The target is molybdopterin-guanine dinucleotide biosynthesis protein B from Rhodospirillales.

Target sequence: MRIIGIVGPSGSGKTSLLKLLIPELARRGLRVATVKHSHHGAQPDGPGDPGFEARAAGAVASLVAGPERWIKVCQESVGDEPSLNDVLARLTGADLVLIEGFKRYPHPKIEVHRPSHGRDPLWPTDASVVAVASDAPSLSGLDRPLLALGDIGAVADFLLTHCGFA

Starting nanobody, numbered sequentially along the chain: QVKLQQSGGGLVQPGGSLRLSCAASESISRFNAMGWYRQAPGNQRELVATIFRGGTTNYADSVKGRFTISRDNAKNTVYLQMNNLEPGDTAVYYCNLGYTTTRGRYISYWGQGTQVTVSS

Computed backbone of the complex, before any changes:
Amino acid sequence: MRIIGIVGPSGSGKTSLLKLLIPELARRGLRVATVKHSHHGAQPDGPGDPGFEARAAGAVASLVAGPERWIKVCQESVGDEPSLNDVLARLTGADLVLIEGFKRYPHPKIEVHRPSHGRDPLWPTDASVVAVASDAPSLSGLDRPLLALGDIGAVADFLLTHCGFA
Amino acid sequence: QVKLQQSGGGLVQPGGSLRLSCAASESISRFNAMGWYRQAPGNQRELVATIFRGGTTNYADSVKGRFTISRDNAKNTVYLQMNNLEPGDTAVYYCNLGYTTTRGRYISYWGQGTQVTVSS
């Protein structure tokens, strides 16, 4: 199971890139999973739902199984943020995991950078950024591959090579 | 077409050293990413080390501190110095050199592969 991060500030186009990249990687025969670090918690249900009520009553986990999918919610100890390794250990059956967030971890990353947003890029201080996807035709001082943000084929080609699939 | 010629593999004892070479048929200054990969029998190919055009390097955790990637632009050659070799380093090693065109396409080239065997 290979991993690659997608990093960049909010509104940089990360989600739009993922929406195009996932089907392209699947078309190339990869089973793709995703990981996202959420600052707002992971609460997919609410009051009145059976899993929610069971956890509110003290259950350490709940699982709701349907005909097309299932969902498992696990309670974690207060103050224990899961590590990237803990999260990845819960995934099975994928060839490649696309990771959104977990920026401080050393896994390889593609940075999405749009100079018009005025935010400092990560790559000058982060060797784990192995390529930059941008809408700019050039980036001053960039010593790594520059991928056209609008060219999903180029992004996928790079990912397959870098992750060792092609 | 860029051609990559690899050399420097072989059989070594545990704790030994080898230096792999990857000689390109063109100037290596054109490439944005230059790397070494390895594949053991029954395993998927994995990244070992990358050097970027500006000299920044990145290493797999399993080789950090033991392996060093470098290049010589005058000789159009990328190197992997492997020290303190372990039986788990036994694999076929491949170099890959790549760049993004001004049109946004990513193009890369693979070397032919070099066997490294660390005896137990």

All structures and binding outcomes here are computed, so they are plausible guesses and not measurements.

## Candidate 1: F52→I

What is the predicted verdict on F52→I in the binder's CDR2: a help, a hindrance, or neither?

A large hindrance. F52 rests against the target's V130, D143, R144 and P145, and with isoleucine the nanobody finds no reliable placement. A branched side chain probably cannot cover this patch as a flat ring does. The starting design remains the incumbent.

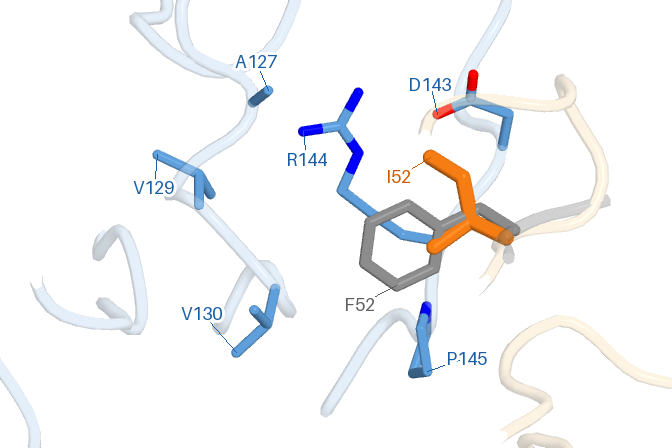
F52→I, with the old side chain gray, the new one orange, and target residues A127, V129, V130 and D143 to P145 blue. Here and below, any dashes link polar atoms that lie close in one sampled model; only those that persist from model to model count as bonds in the text.

## Candidate 2: I107→K

Say we put I107→K into CDR3. Is a gain, a loss, or no real change in binding expected?

No real change. Neither side chain keeps a lasting contact with the target, which may be why the added charge matters so little. The mutation is not kept.

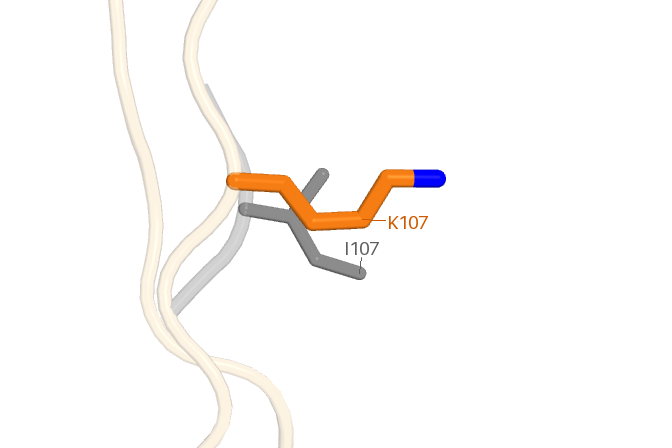
I107→K, with no target residue near enough to draw.

## Candidate 3: F52→Y

A quick check on F52→Y in CDR2: a predicted gain, loss, or wash?

A wash. Tyrosine still lies against the target's D143, R144 and P145 but gives up V130. Binder L47 also loses touch with target H162, and binder T56 with target A127. Preserving the ring appears to preserve what matters most, and F52 stays.

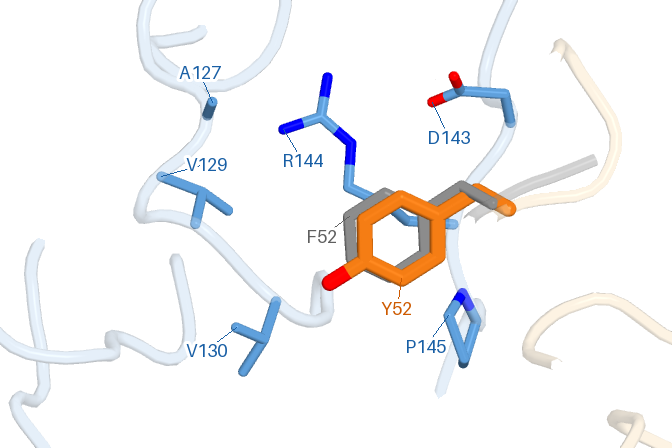
F52→Y beside target residues A127, V129, V130 and D143 to P145.

## Candidate 4: R103→A

How does R103→A in CDR3 stack up against the incumbent on modelled binding?

Roughly level. Arginine only grazes the target's D151, and alanine has no consistent partner. Despite their opposite charges, R103 and D151 seem to gain little from each other. The incumbent stands.

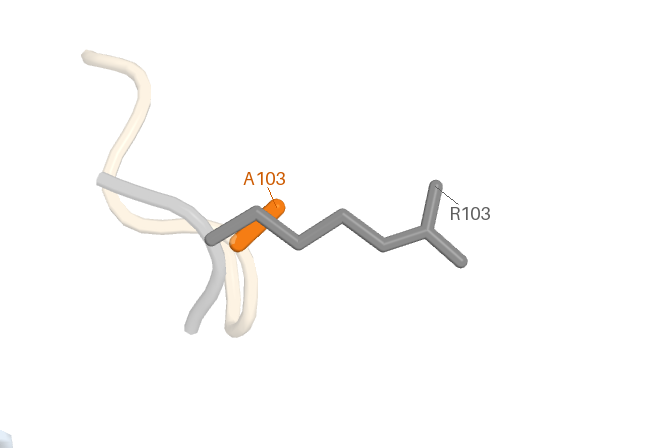
R103→A, with no target residue in drawing range.

## Candidate 5: M34→V

Could M34→V in CDR1 give the binder a tighter predicted hold?

Yes, a much tighter one. Neither residue has a steady contact with the target, but the interface shifts elsewhere. Binder N32 gains a hydrogen bond to the backbone of target R144, and binder R53 settles against target D143. Meanwhile, binder R45 leaves target G164, and binder T56 loses its hydrogen bond to D143.

Position 34 usually points into a nanobody's core, so the shorter valine may act by repositioning the nearby loops. This candidate becomes the incumbent.

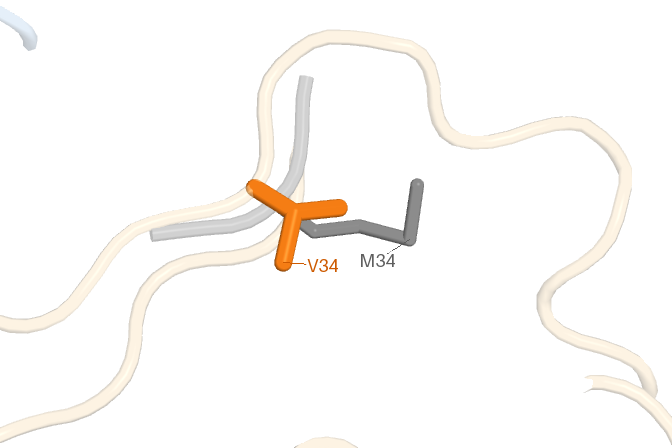
M34→V, with no target residue close enough to show.

## Candidate 6: F52→D

Is F52→D in CDR2 expected to help binding, hinder it, or do neither?

It is expected to hinder it severely. The incumbent's ring covers the target's V130, D143 and R144, whereas the aspartate variant has no dependable docked position. Losing the ring is a likely cause, as with isoleucine, and a negative charge near target D143 may add repulsion. F52 is retained.

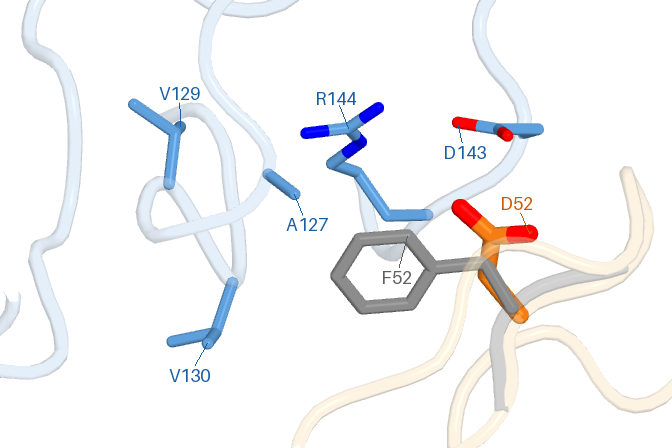
F52→D laid onto the earlier design's pose, with target residues A127, V129, V130, D143 and R144.

## Candidate 7: N32→D

Suppose CDR1 carries N32→D. Does computed binding show a gain, a loss, or no real change?

A large loss. N32 hydrogen-bonds to the backbone of target R144 and sits against R144 and P145. Aspartate keeps only the P145 contact, although binder R45 regains target G164.

The two side chains are similar in shape, but aspartate lacks the amide's hydrogen-bond donor and brings a negative charge near target D143. Either difference could explain the drop, and N32 stays.

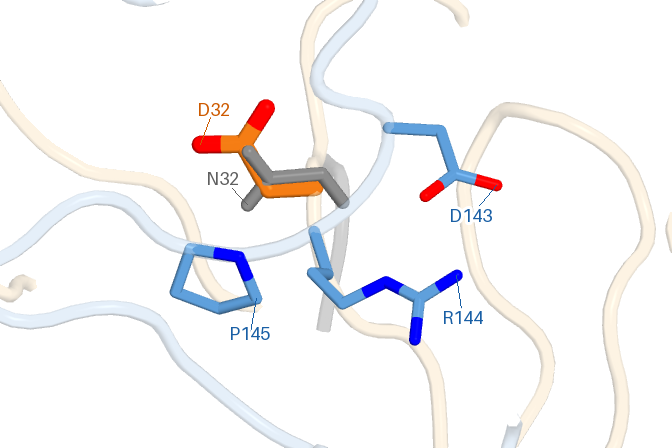
N32→D next to target residues D143, R144 and P145.

## Candidate 8: F52→Y

With V34 now in the binder, is F52→Y a predicted gain, loss, or wash?

Again a wash. Tyrosine keeps the ring's contacts with target V130, D143 and R144, reaches A127, and hydrogen-bonds to the backbones of A127 and V129. Binder N58 also comes to rest on A127, binder Q44 switches to a backbone hydrogen bond with target R2, and binder L47 loses target H162.

The new hydrogen bonds may only repay the cost of taking the hydroxyl out of water. The incumbent keeps phenylalanine.

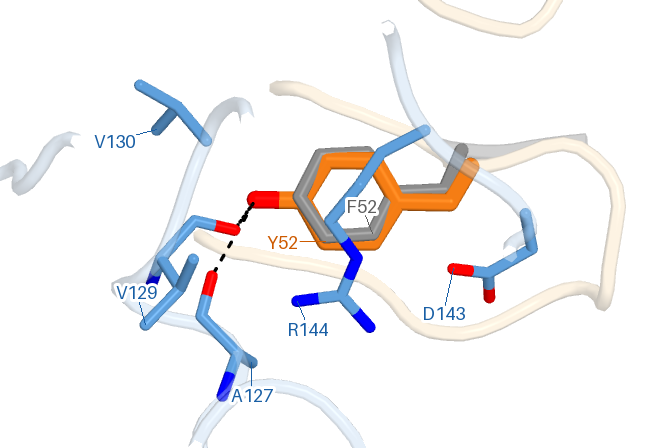
F52→Y among target residues A127, V129, V130, D143 and R144.

## Candidate 9: S108→R

Where does S108→R in CDR3 stand against the incumbent on predicted binding?

Behind it. Serine merely brushes target T161, while arginine hydrogen-bonds to it and forms a salt bridge with target D157. Binder R45 also picks up target G164. However, binder Q44 loses its hydrogen bond and packing with target R2, and binder Y106 comes off target P145.

Fitting in the long side chain may disturb more than the salt bridge is worth, and the mutation is dropped.

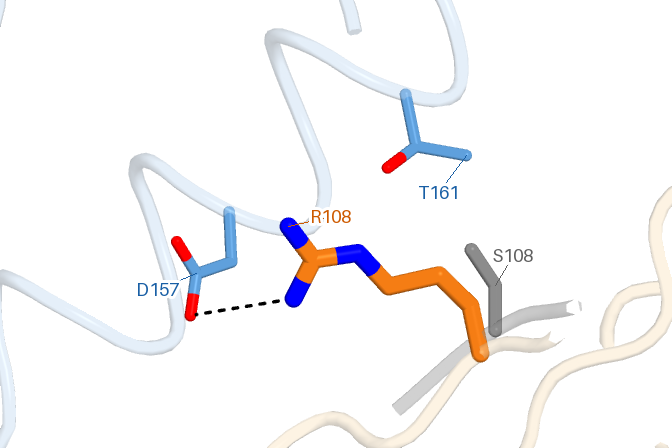
S108→R with target residues D157 and T161.

## Candidate 10: R53→K

Might R53→K in CDR2 tighten the modelled hold on the target?

No, the hold stays similar. Both residues lean on target D143 and make a backbone-to-backbone hydrogen bond with it. That bond needs no particular side chain, and lysine preserves the positive charge and much of the length, which probably explains the tie. R53 remains.

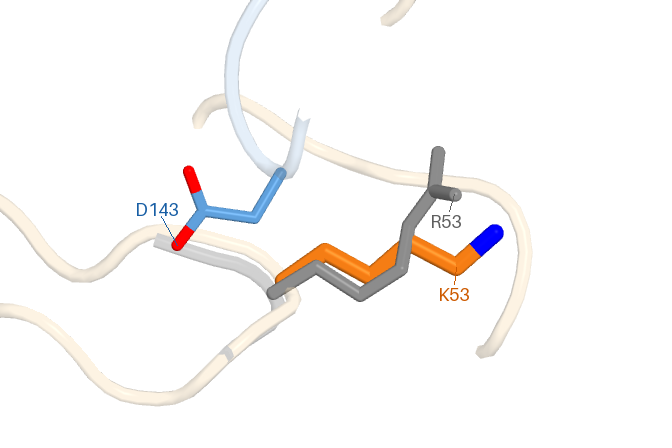
R53→K alongside target residue D143.

## Candidate 11: T57→A

What do the predictions make of T57→A in CDR2: a help, a hindrance, or neither?

A help. Neither threonine nor alanine is in regular contact with the target, and the only change at the interface is that binder T56 no longer touches target A127. The contacts do not explain the improvement. A57 joins V34 in the new incumbent.

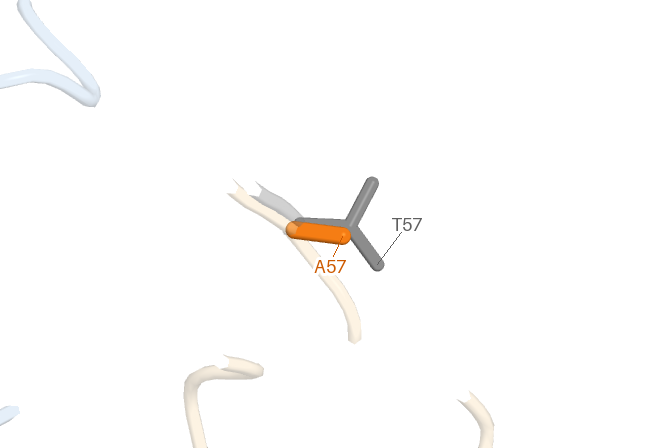
T57→A, with no target residue near enough to appear.

## Candidate 12: N32→W

Say we build N32→W into CDR1. Should we expect a gain, a loss, or no real change in binding?

A loss. Tryptophan spreads across the target's L142, D143, R144 and P145, a wider patch than asparagine covers, but forfeits the hydrogen bond to the R144 backbone. Together with the aspartate result, this suggests that the bond is worth more than extra surface. N32 is kept.

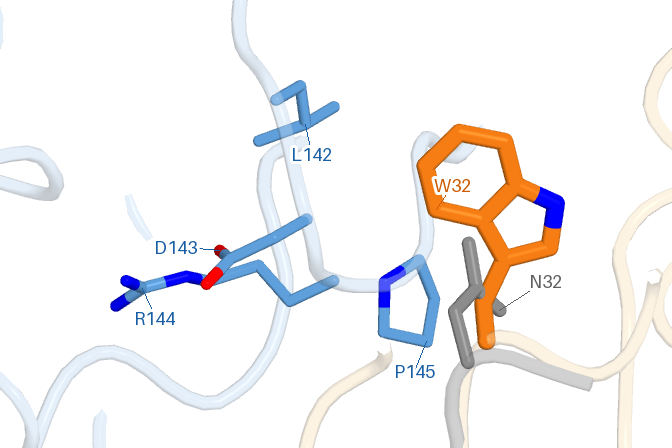
N32→W against target residues L142, D143, R144 and P145.

## Candidate 13: Y106→L

A quick check on Y106→L in CDR3: gain, loss, or wash in computed binding?

A heavy loss. Y106 reaches from the target's loop residue P145 to F158 and T161 on a helix, and with leucine no convincing complex emerges. Leucine is hydrophobic too, but probably lacks the length and flat face to span that gap. The incumbent is unchanged.

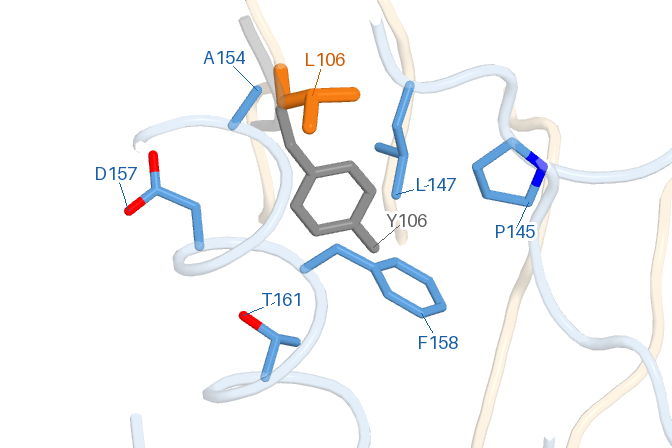
Y106→L laid onto the earlier design's pose, with target residues P145, L147, A154, D157, F158 and T161.

## Candidate 14: N96→D

How does N96→D, at the base of CDR3, compare with the incumbent on predicted binding?

Far behind it. N96 makes only glancing contact with target T161, yet the aspartate variant cannot be placed on the target with any certainty. So light a contact does not account for the result. One possibility is that a charge is poorly tolerated in this sheltered spot. N96 stays.

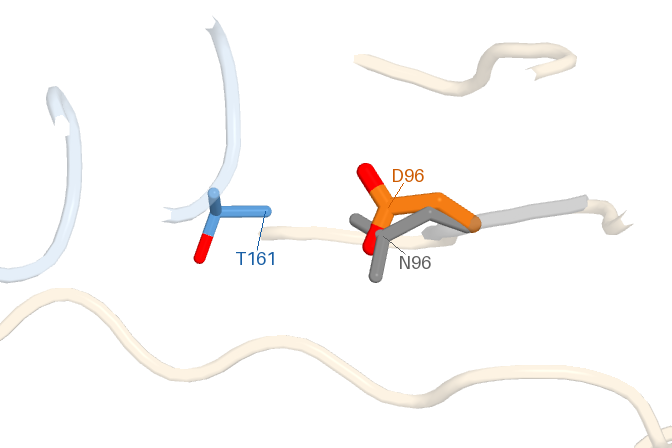
N96→D overlaid on the earlier design's pose, near target residue T161.

## Candidate 15: T100→S

Could T100→S in CDR3 strengthen the binder's predicted grip?

Yes, the modelled grip is tighter. Serine keeps threonine's hydrogen bond to the backbone of target L146 and also nestles against P145 and L146. Removing a methyl group may let the loop sit closer to this strand while the hydroxyl does the same job. S100 is carried forward with V34 and A57.

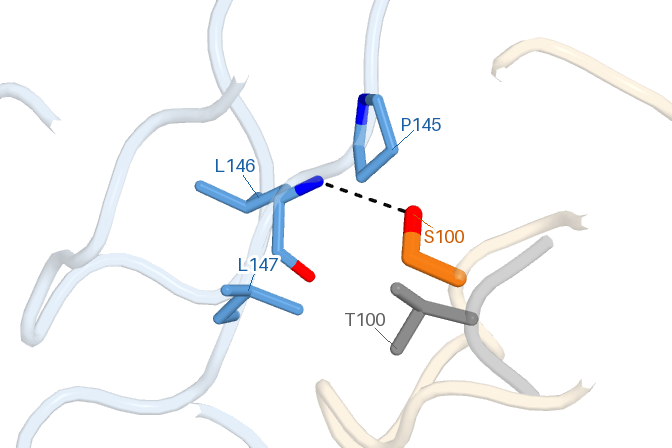
T100→S beside target residues P145, L146 and L147.

## Candidate 16: S100→N

Is S100→N in CDR3 a predicted help, a hindrance, or neither?

A large hindrance. Asparagine retains the hydrogen bond and packing with target L146 but loses P145. Binder G104 also loses its backbone hydrogen bond with target A148, and binder Y106 leaves target L147. At target A127, binder T56 gains a contact while binder F52 loses one.

The larger side chain may push CDR3 off the strand, which would fit serine's advantage over threonine as well. S100 remains.

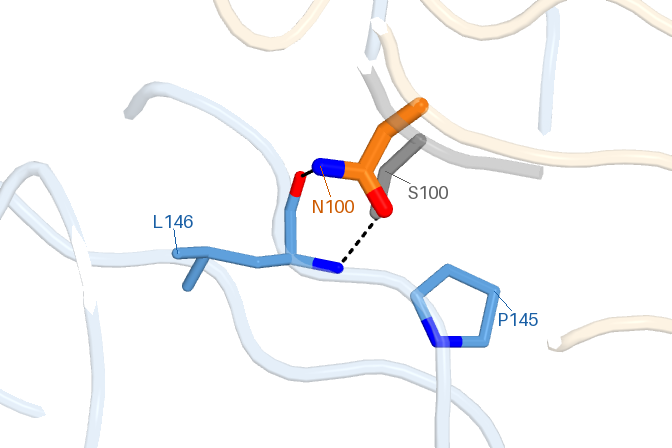
S100→N with target residues P145 and L146.

## Candidate 17: N58→I

Suppose we introduce N58→I into CDR2. Is the forecast for binding a gain, a loss, or no real change?

A large loss. N58 hydrogen-bonds to the backbone of target A127, and the isoleucine variant settles into no trustworthy binding position. A nonpolar side chain cannot make that bond, which may be an anchor for CDR2. The mutation is not kept.

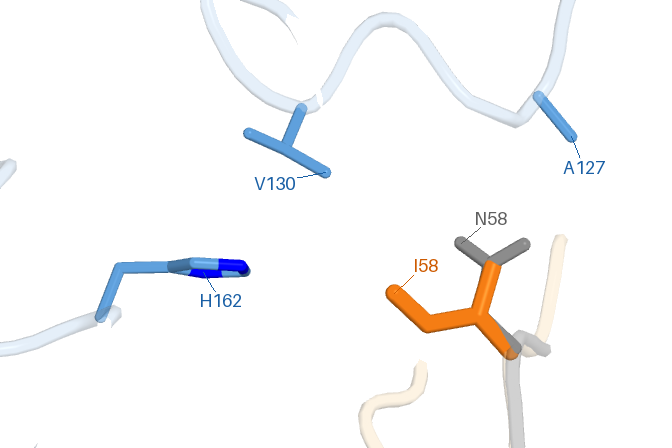
N58→I laid onto the earlier design's pose, with target residues A127, V130 and H162.

## The final design

The best design overall is M34→V + T57→A + T100→S. It is predicted to bind far better than the starting nanobody, and its interface is modelled with confidence.

Final sequence: QVKLQQSGGGLVQPGGSLRLSCAASESISRFNAVGWYRQAPGNQRELVATIFRGGTANYADSVKGRFTISRDNAKNTVYLQMNNLEPGDTAVYYCNLGYSTTRGRYISYWGQGTQVTVSS

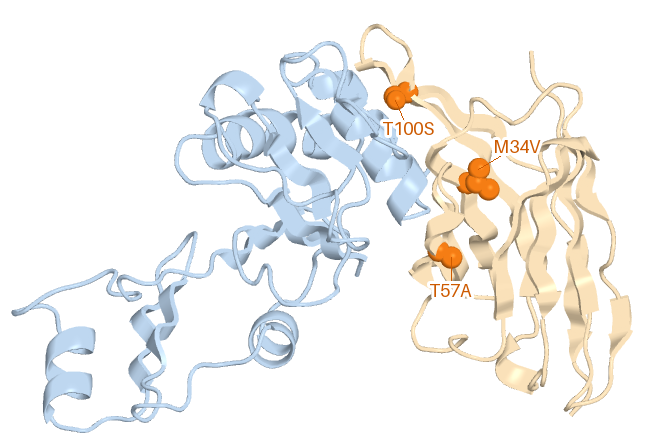
The whole final complex, with the target pale blue, the binder pale orange, and the side chains that differ from the start as orange spheres.

## What does this target want from a binder?

The predictions favor aromatic rings at binder positions 52 and 106. Phenylalanine and tyrosine serve about equally at 52, against the target's D143 and R144, while Y106 links target P145 and L147 to the helix carrying F158 and T161.

Around these rings, they favor compact, neutral polar side chains that hydrogen-bond to the target's backbone: binder N32 to R144, N58 to A127, and S100 to L146. Binder position 53 bonds through its own backbone and accepts arginine or lysine. Away from direct contact, valine at 34 and alanine at 57 are preferred, presumably for indirect reasons.

The predictions argue against nonaromatic replacements at binder positions 52 and 106, aspartate at 32 or 96, isoleucine at 58, and extra bulk at 32, 100 or 108. A new contact, even a salt bridge, is best weighed against the existing ones it displaces.